Q: The target is cyclic pyranopterin monophosphate synthase from Syntrophomonas wolfei subsp. wolfei.

Target sequence: MNFTHINEQGYARMVDVSSKNDSERIAIAQAIVKMQPETMGKIRDGAIKKGDVLGVAQIAGIMGAKQTSALIPMCHPLNLTSVNLEFAFDEVNASIIIEAEVKTTGKTGVEMEAITAVSVAALTIYDMSKAVDRWMEITDIKLLEKSGGKSGHLVRD

Starting minibinder: SKYASMSPEELIKALREALAAGDLDEAARAAYQAYEVSVENHDPELLNEVVRILRAAGRAAAEDKGKEKDEDESDLSLIAKIFKKVLGI

Backbone model:
């Protein structure tokens, strides 16, 4: 039940989303955590005192996607059918690249769930590593790709 | 659920037993309860132990298939599989 409009008599009107056809909705988002090369090495080698950085960040990102509607007031709950996170080490730029792919079957896209997943994973990397690297930077939180809506398949260039 | 009354030690035992039995639905229930207990009680060692167990089980499964390239990614795939079951997918 969603309020998005007020009719000409001033009554709130719920938008009826049942007019949209169900489809597979997919979104892929990215975040980047820039750090010192030594910090990245410690994460890779499992040498961070607080624990397994990428393992915990993966769980946090998956649960973050599930909890998006609790954090983002205008997003309503969706039944997700897939949440996958991947982490890559960028040796040249001393950073960890986070990607999340989120899927649902329904009438609403999952762009916010994908963005939330990478954001929460990035925050988790930062939190677990900040004792050894105070000045890490979370950057490049962005949508890379979406498909399944009226706009079809869109890819960031 | 039977997991809601378990101590952290009991949850870890249940997770290990479910994985040994190949019962991923039970493993997911134990892992999710341990996640919730870790967050609610601010007990990061419980969540770290869950991650350690799932990584080791994922590594063993990857070795059984004979593919070992990029071991960190294969370890993380069982974590994802377990927590996707938590989402009901």
């Amino acid at each position: 039940m969603n309020f998005t409009h007020i009719n000409e008599q001033g009554y709130a009107r719920m938008v009826d989303v049942s007019s949209k056809n169900d489809s597979e909705r997919i979104a892929i988002a990215q975040a980047i955590v820039k750090m010192q090369p030594e910090t990245m090495g410690k994460i890779r080698d499992g040498a961070i005192k607080k624990g397994d950085v990428l393992g915990v960040a993966q769980i946090a990102g998956i649960m973050g996607a599930k909890q998006t509607s609790a954090l983002i007031p205008m997003c309503h709950p969706l039944n997700l059918t897939s949440v996958n996170l991947e982490f890559a080490f960028d040796e040249v730029n001393a950073s960890i690249i986070i990607e999340a792919e989120v899927k649902t079957t329904g009438k609403t896209g999952v762009e916010m769930e994908a963005i939330t997943a990478v954001s929460v994973a990035a925050l988790t990397i930062y939190d677990m590593s900040k004792a050894v690297d105070r000045w890490m930077e979370i950057t490049d939180i962005k949508l890379l790709e979406k498909s399944g809506g009226k706009s079809g398949h869109l890819v960031r260039d | 659920s039977k997991y809601a009354s378990m101590s952290p030690e009991e949850l870890i035992k249940a997770l290990r037993e479910a994985l040994a039995a190949g019962d991923l639905d039970e493993a997911a229930r134990a892992a999710y309860q341990a996640y919730e207990v870790s967050v609610e009680n601010h007990d990061p060692e419980l969540l770290n132990e869950v991650v350690r167990i799932l990584r080791a089980a994922g590594r063993a499964a990857a070795e059984d298939k004979g593919k070992e390239k990029d071991e960190d990614e294969s370890d993380l795939s069982l974590i994802a599989k377990i927590f996707k079951k938590v989402l009901g997918i």

A: All structures and binding effects here are computed predictions, not measurements.

Q: What do the binder mutations A80Y and I89S do?

A: Predicted affinity is higher, and this variant becomes the parent sequence. In helix 4, A80 only grazes target Q58 and I62, whereas the longer tyrosine hydrogen-bonds to target S82 and rests against V83 and N84. Terminal residue 89 trades packing on target L80, T81 and S82 for a backbone hydrogen bond to K66. Either mutation could contribute.

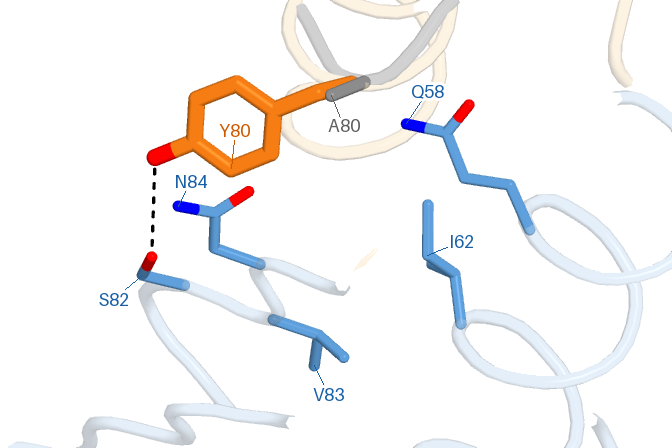
A80Y near target Q58, I62 and S82 to N84, with the old side chain gray, the new one orange and target residues blue. The close-ups each come from a single predicted structure, whose polar contacts are dashed; only those that persist from model to model count as bonds in the text.

Q: What about Y35I with G88W?

A: Predicted affinity is far lower. In helix 2, isoleucine keeps the tyrosine's contact with target I59 but loses M63. Replacing glycine in helix 4, tryptophan lies against target H5 and L80 to S82. The binder shifts, and its Y32 also leaves target M63, so the new packing may come at the old interface's expense.

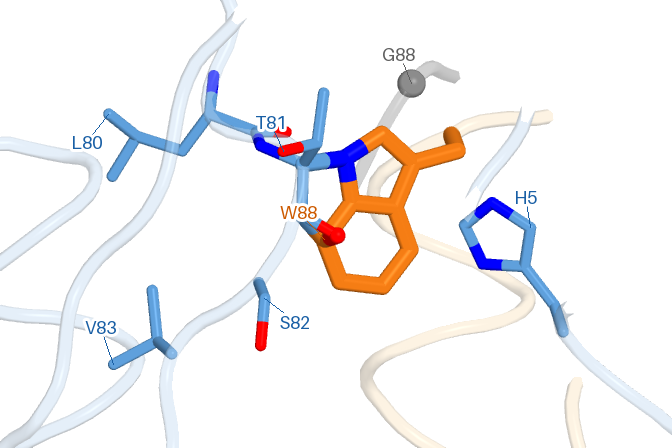
G88W beside target H5 and L80 to V83.

Q: And S89I alone?

A: This reversal gives far lower predicted affinity. Isoleucine lies along target L80 to V83, the backbone bond to K66 disappears, and binder L87 loses target L80 and S82. In this sequence, I89 may compete with L87 for that surface.

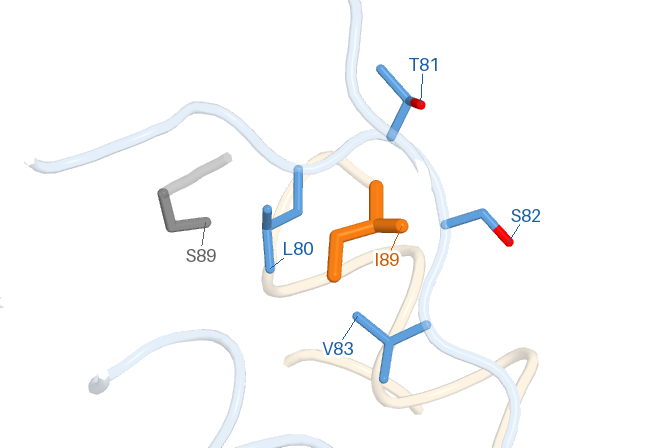
S89I with target L80 to V83.

Q: How do N48E and G88E fare?

A: Predicted affinity is about the same, so neither is kept. In helix 3, N48 hydrogen-bonds to the backbone of target K50 and D52. Glutamate keeps only the D52 bond but adds packing, including on target V56, perhaps an even trade. E88 finds no lasting partner.

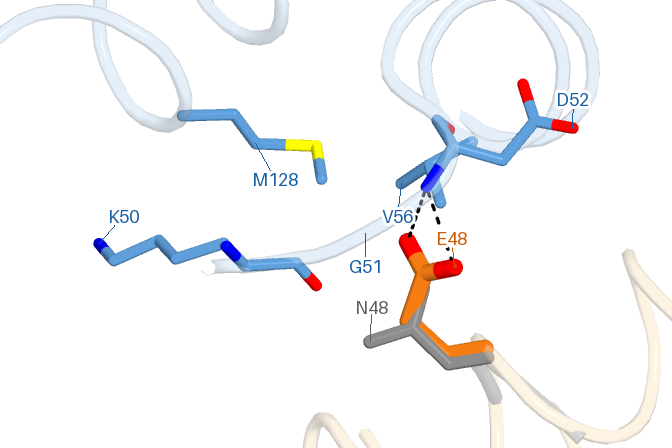
N48E among target K50, G51, D52 and V56.

Q: What happens with Y32L, Y35L and D72W?

A: Predicted affinity is much lower, and no reliable binding arrangement emerges. Both tyrosines cover target M63 in the parent sequence, while D72 in helix 4 has no stable contact. Losing the rings is a plausible cause, but is not isolated.

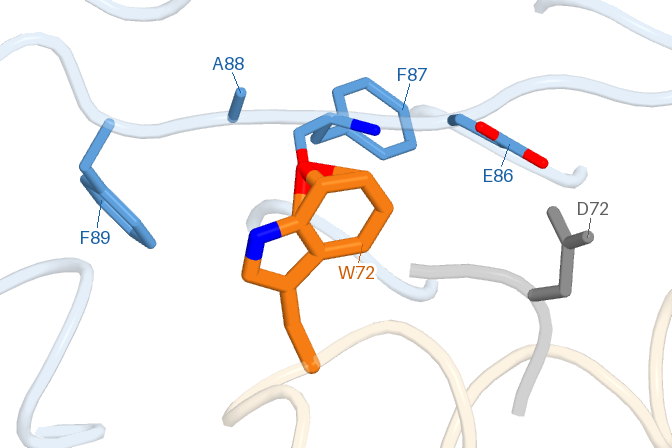
D72W with target E86 to F89.

Q: What about L76Q with Y80M?

A: Predicted affinity hardly changes, and the parent sequence stays. In helix 4, L76 packs against target Q58 and F87, which glutamine only brushes. Methionine retains the tyrosine's contact with target N84 but loses V83 and the S82 hydrogen bond.

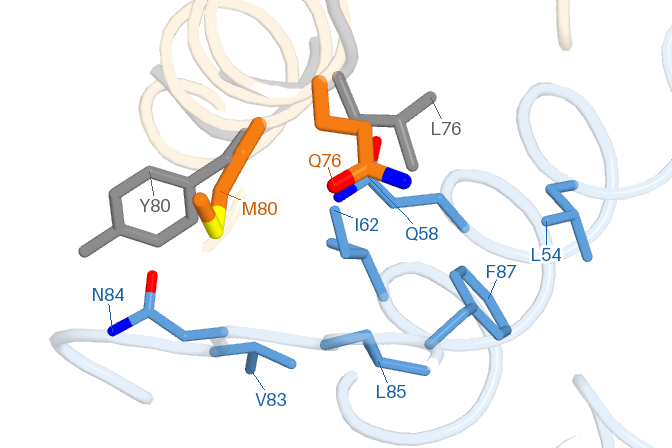
Y80M and L76Q near target Q58, V83, N84 and F87.

Q: And L76Q by itself?

A: Predicted affinity is higher, and the mutation is carried forward. The contacts do not readily explain this: Q76 holds no steady contact, although binder L47 now meets target I59. Comparison with the previous variant suggests that Y80M cancels the benefit.

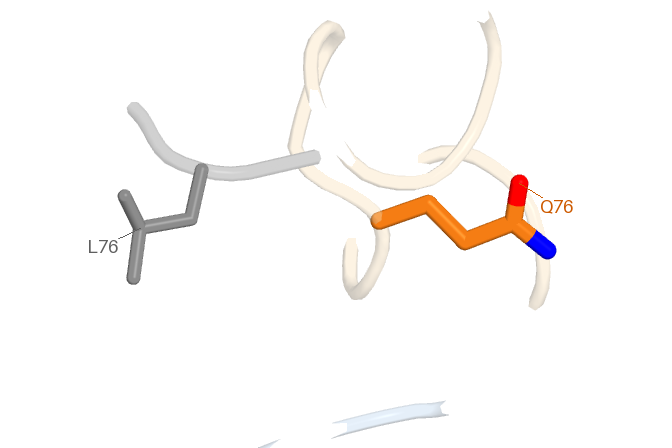
L76Q, with no target residue near enough to draw.

Q: What does Y35M do?

A: It leaves predicted affinity far lower, with no dependable placement on the target. This mutation isolates Y35, whose broad ring probably covers the hydrophobic target residues I59 and M63 in a way flexible methionine cannot.

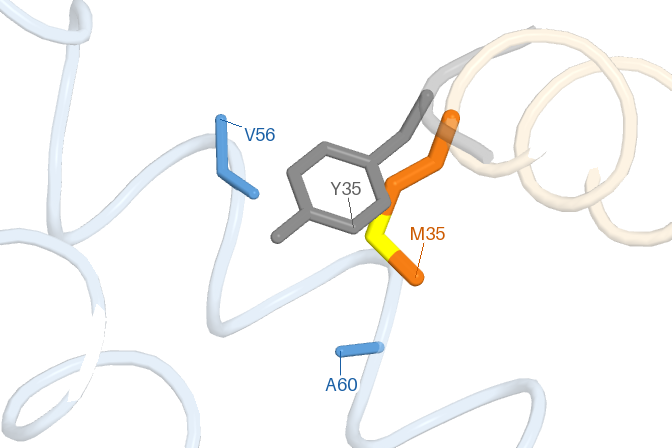
Y35M with target V56 and A60.

Q: How about D75G and K84R, both in helix 4?

A: Predicted affinity is essentially unchanged, and neither is adopted. Position 75 has no stable contact either way. Arginine hydrogen-bonds to the backbone of target T81, which lysine barely reaches, but binder N48 loses its bond to target D52, possibly offsetting that gain.

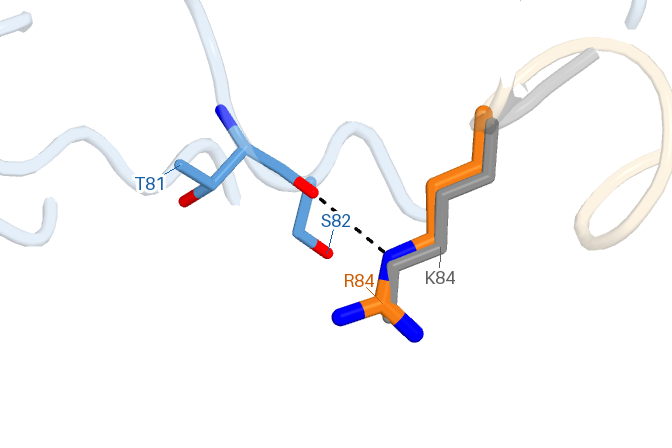
K84R beside target T81 and S82.

Q: What if P44L, K84R and S89I come together?

A: The variant has higher predicted affinity and becomes the parent sequence. In helix 3, P44 has no lasting contact, while leucine nestles against target K50, V56 and M128. R84 again bonds to target T81. I89 now only skims target K66, leaving binder L87 on target L80 and S82. Given the earlier K84R and S89I results, leucine's nonpolar packing is the likeliest contributor, though no variant isolates it.

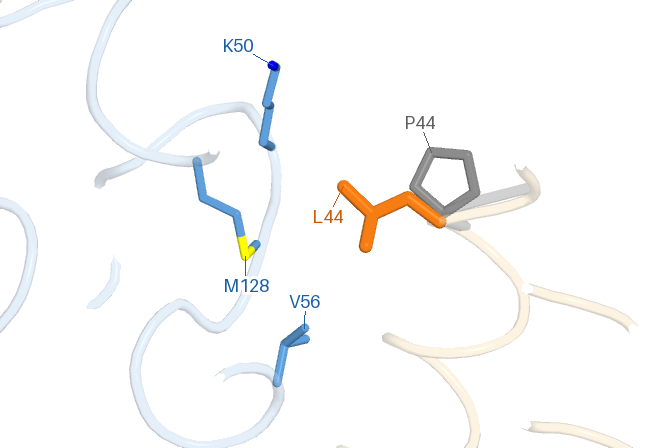
P44L with target K50, V56 and M128.

Q: What follows from K67E and Y80G?

A: Predicted affinity is slightly lower. Loop position 67 makes no steady contact before or after. Glycine gives up the tyrosine's hold on target S82 to N84, while binder R84 moves from target T81 to V83, perhaps compensating in part.

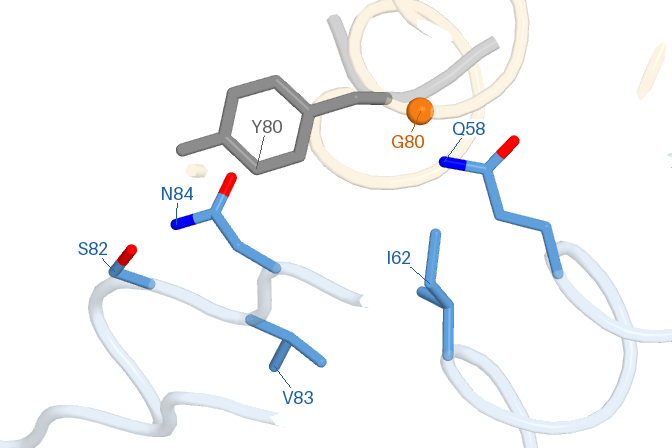
Y80G with target Q58, I62 and S82 to N84.

Q: And Y80G with D64E?

A: Predicted affinity stays about level, and the parent sequence is retained. Position 64 in helix 3 does not engage the target. The tyrosine's contacts vanish again, but binder Q76 gains hydrogen bonds to target L54 and Q58, which may make up for them.

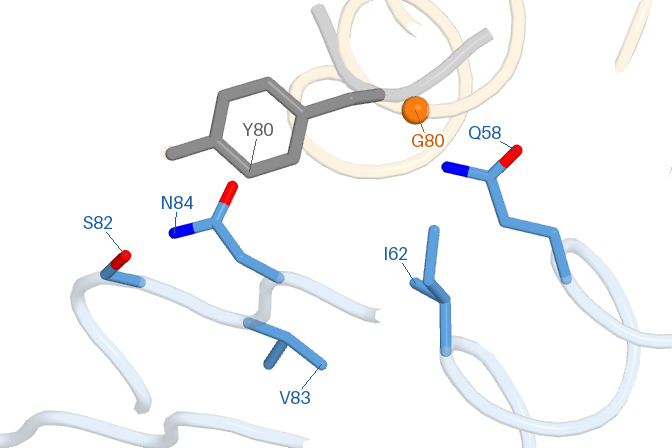
Y80G near target Q58, I62 and S82 to N84.

Q: What about L19V, D64E and Y80G together?

A: Here predicted affinity is lower. Only L19V separates this variant from the previous one, yet neither residue at that helix 1 position has a steady target contact. Shorter valine may support the fold less well; binder V51 does lose target V56.

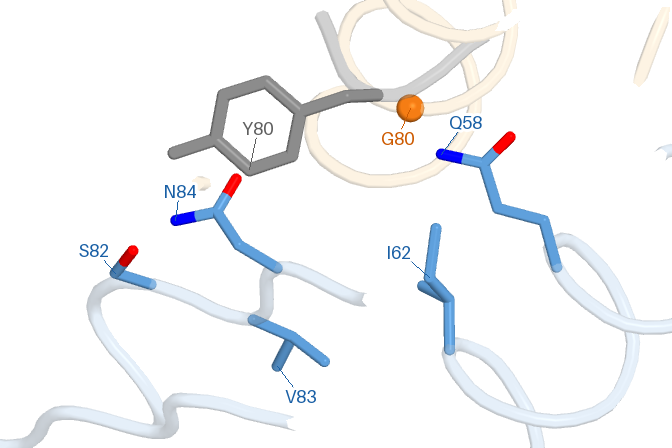
Y80G alongside target Q58, I62 and S82 to N84.

Q: How does R59K with Y80G compare?

A: Predicted affinity is similar, and neither is kept. Position 59 in helix 3 stays positive and unengaged. Binder D75 gains a bond to the backbone of target L85 but approaches the like-charged E86. Y80 again looks dispensable in this parent sequence.

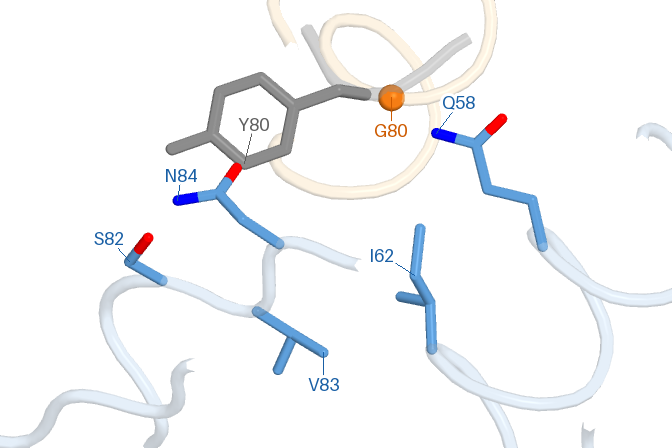
Y80G and target Q58, I62 and S82 to N84.

Q: What do Y35H and Y80Q do?

A: Predicted affinity is far lower, and the binder cannot be placed confidently. Since removing the Y80 side chain costs little, suspicion falls on histidine, a smaller, more polar partner for target I59 and M63.

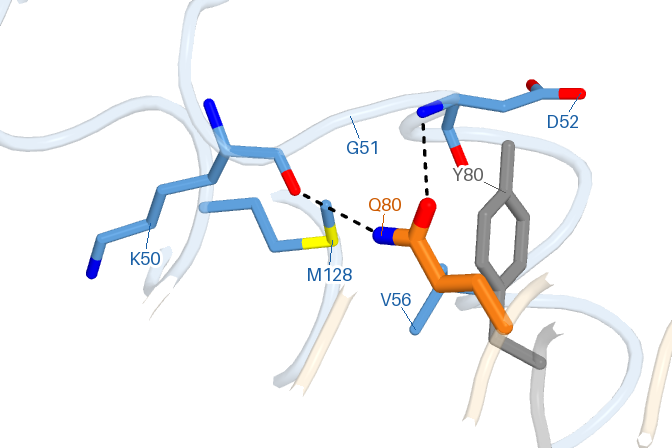
Y80Q with target K50 to D52, V56 and M128.

Q: And Y35T with L87F?

A: This pair also gives much lower predicted affinity, without a trustworthy pose. Threonine lacks the ring that covers target I59 and M63, and phenylalanine may crowd the helix 4 leucine's site among target I62, K66, L80, S82 and V83. Their effects cannot be separated.

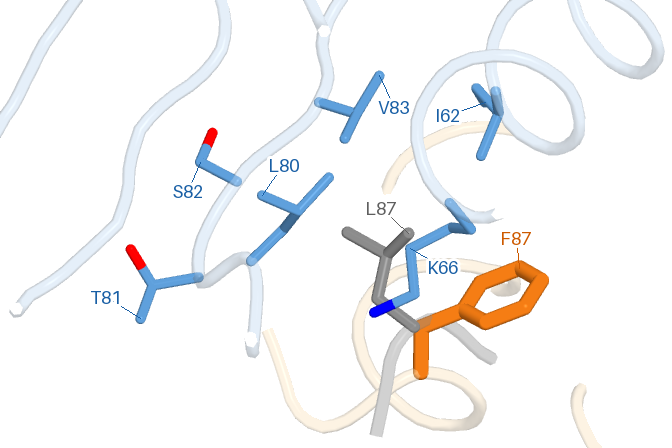
L87F amid target I62, K66 and L80 to V83.

Q: What about N48F, V51Y and R55N in helix 3?

A: Predicted affinity is far lower, and the pose is uncertain. Phenylalanine cannot make N48's hydrogen bonds, tyrosine may be too large for V51's place against target G55, and asparagine cannot form R55's salt bridge with target D52. Any of these could be responsible.

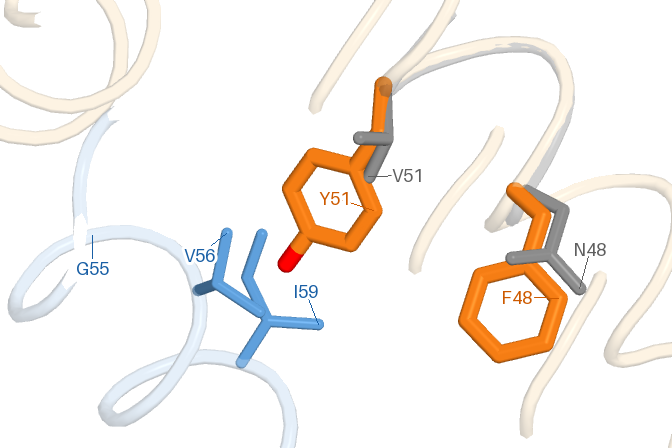
V51Y and N48F with target G55, V56 and I59.

Q: Which design is best overall?

A: The one carrying P44L, L76Q, A80Y and K84R, with residue 89 back to isoleucine. Its predicted affinity is far higher than the starting design's, and its interface is modelled with confidence.

Final sequence: SKYASMSPEELIKALREALAAGDLDEAARAAYQAYEVSVENHDLELLNEVVRILRAAGRAAAEDKGKEKDEDESDQSLIYKIFRKVLGI

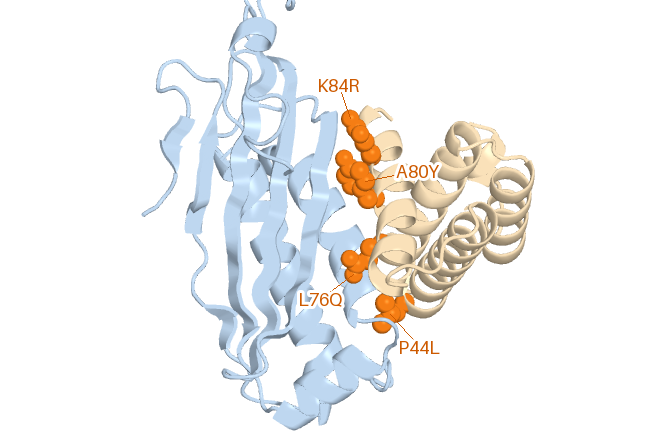
The final complex, with the target pale blue, the binder pale orange and side chains that differ from the start as orange spheres.

Q: What does this target want from a binder?

A: The predictions favor hydrophobic cover for the target helix bearing V56, I59, I62 and M63, supplied by binder Y32, Y35, L47, I79, F83, V86 and L87. Tyrosine at 35 has the strongest support, as every variant replacing it fares far worse.

In helix 3, they favor leucine at 44 against target V56 and M128, a hydrogen-bonding side chain at 48, compact valine at 51 and arginine at 55 opposite target D52, although none is tested alone. In helix 4, glutamine is preferred to leucine at 76, while Y80 and R84 offer hydrogen bonds to the target's strand, with Y80 largely dispensable in the final design.

They argue against replacing Y35, changing 48, 51 and 55 together to bulky or uncharged residues, shortening L19, and letting the binder's tail displace L87.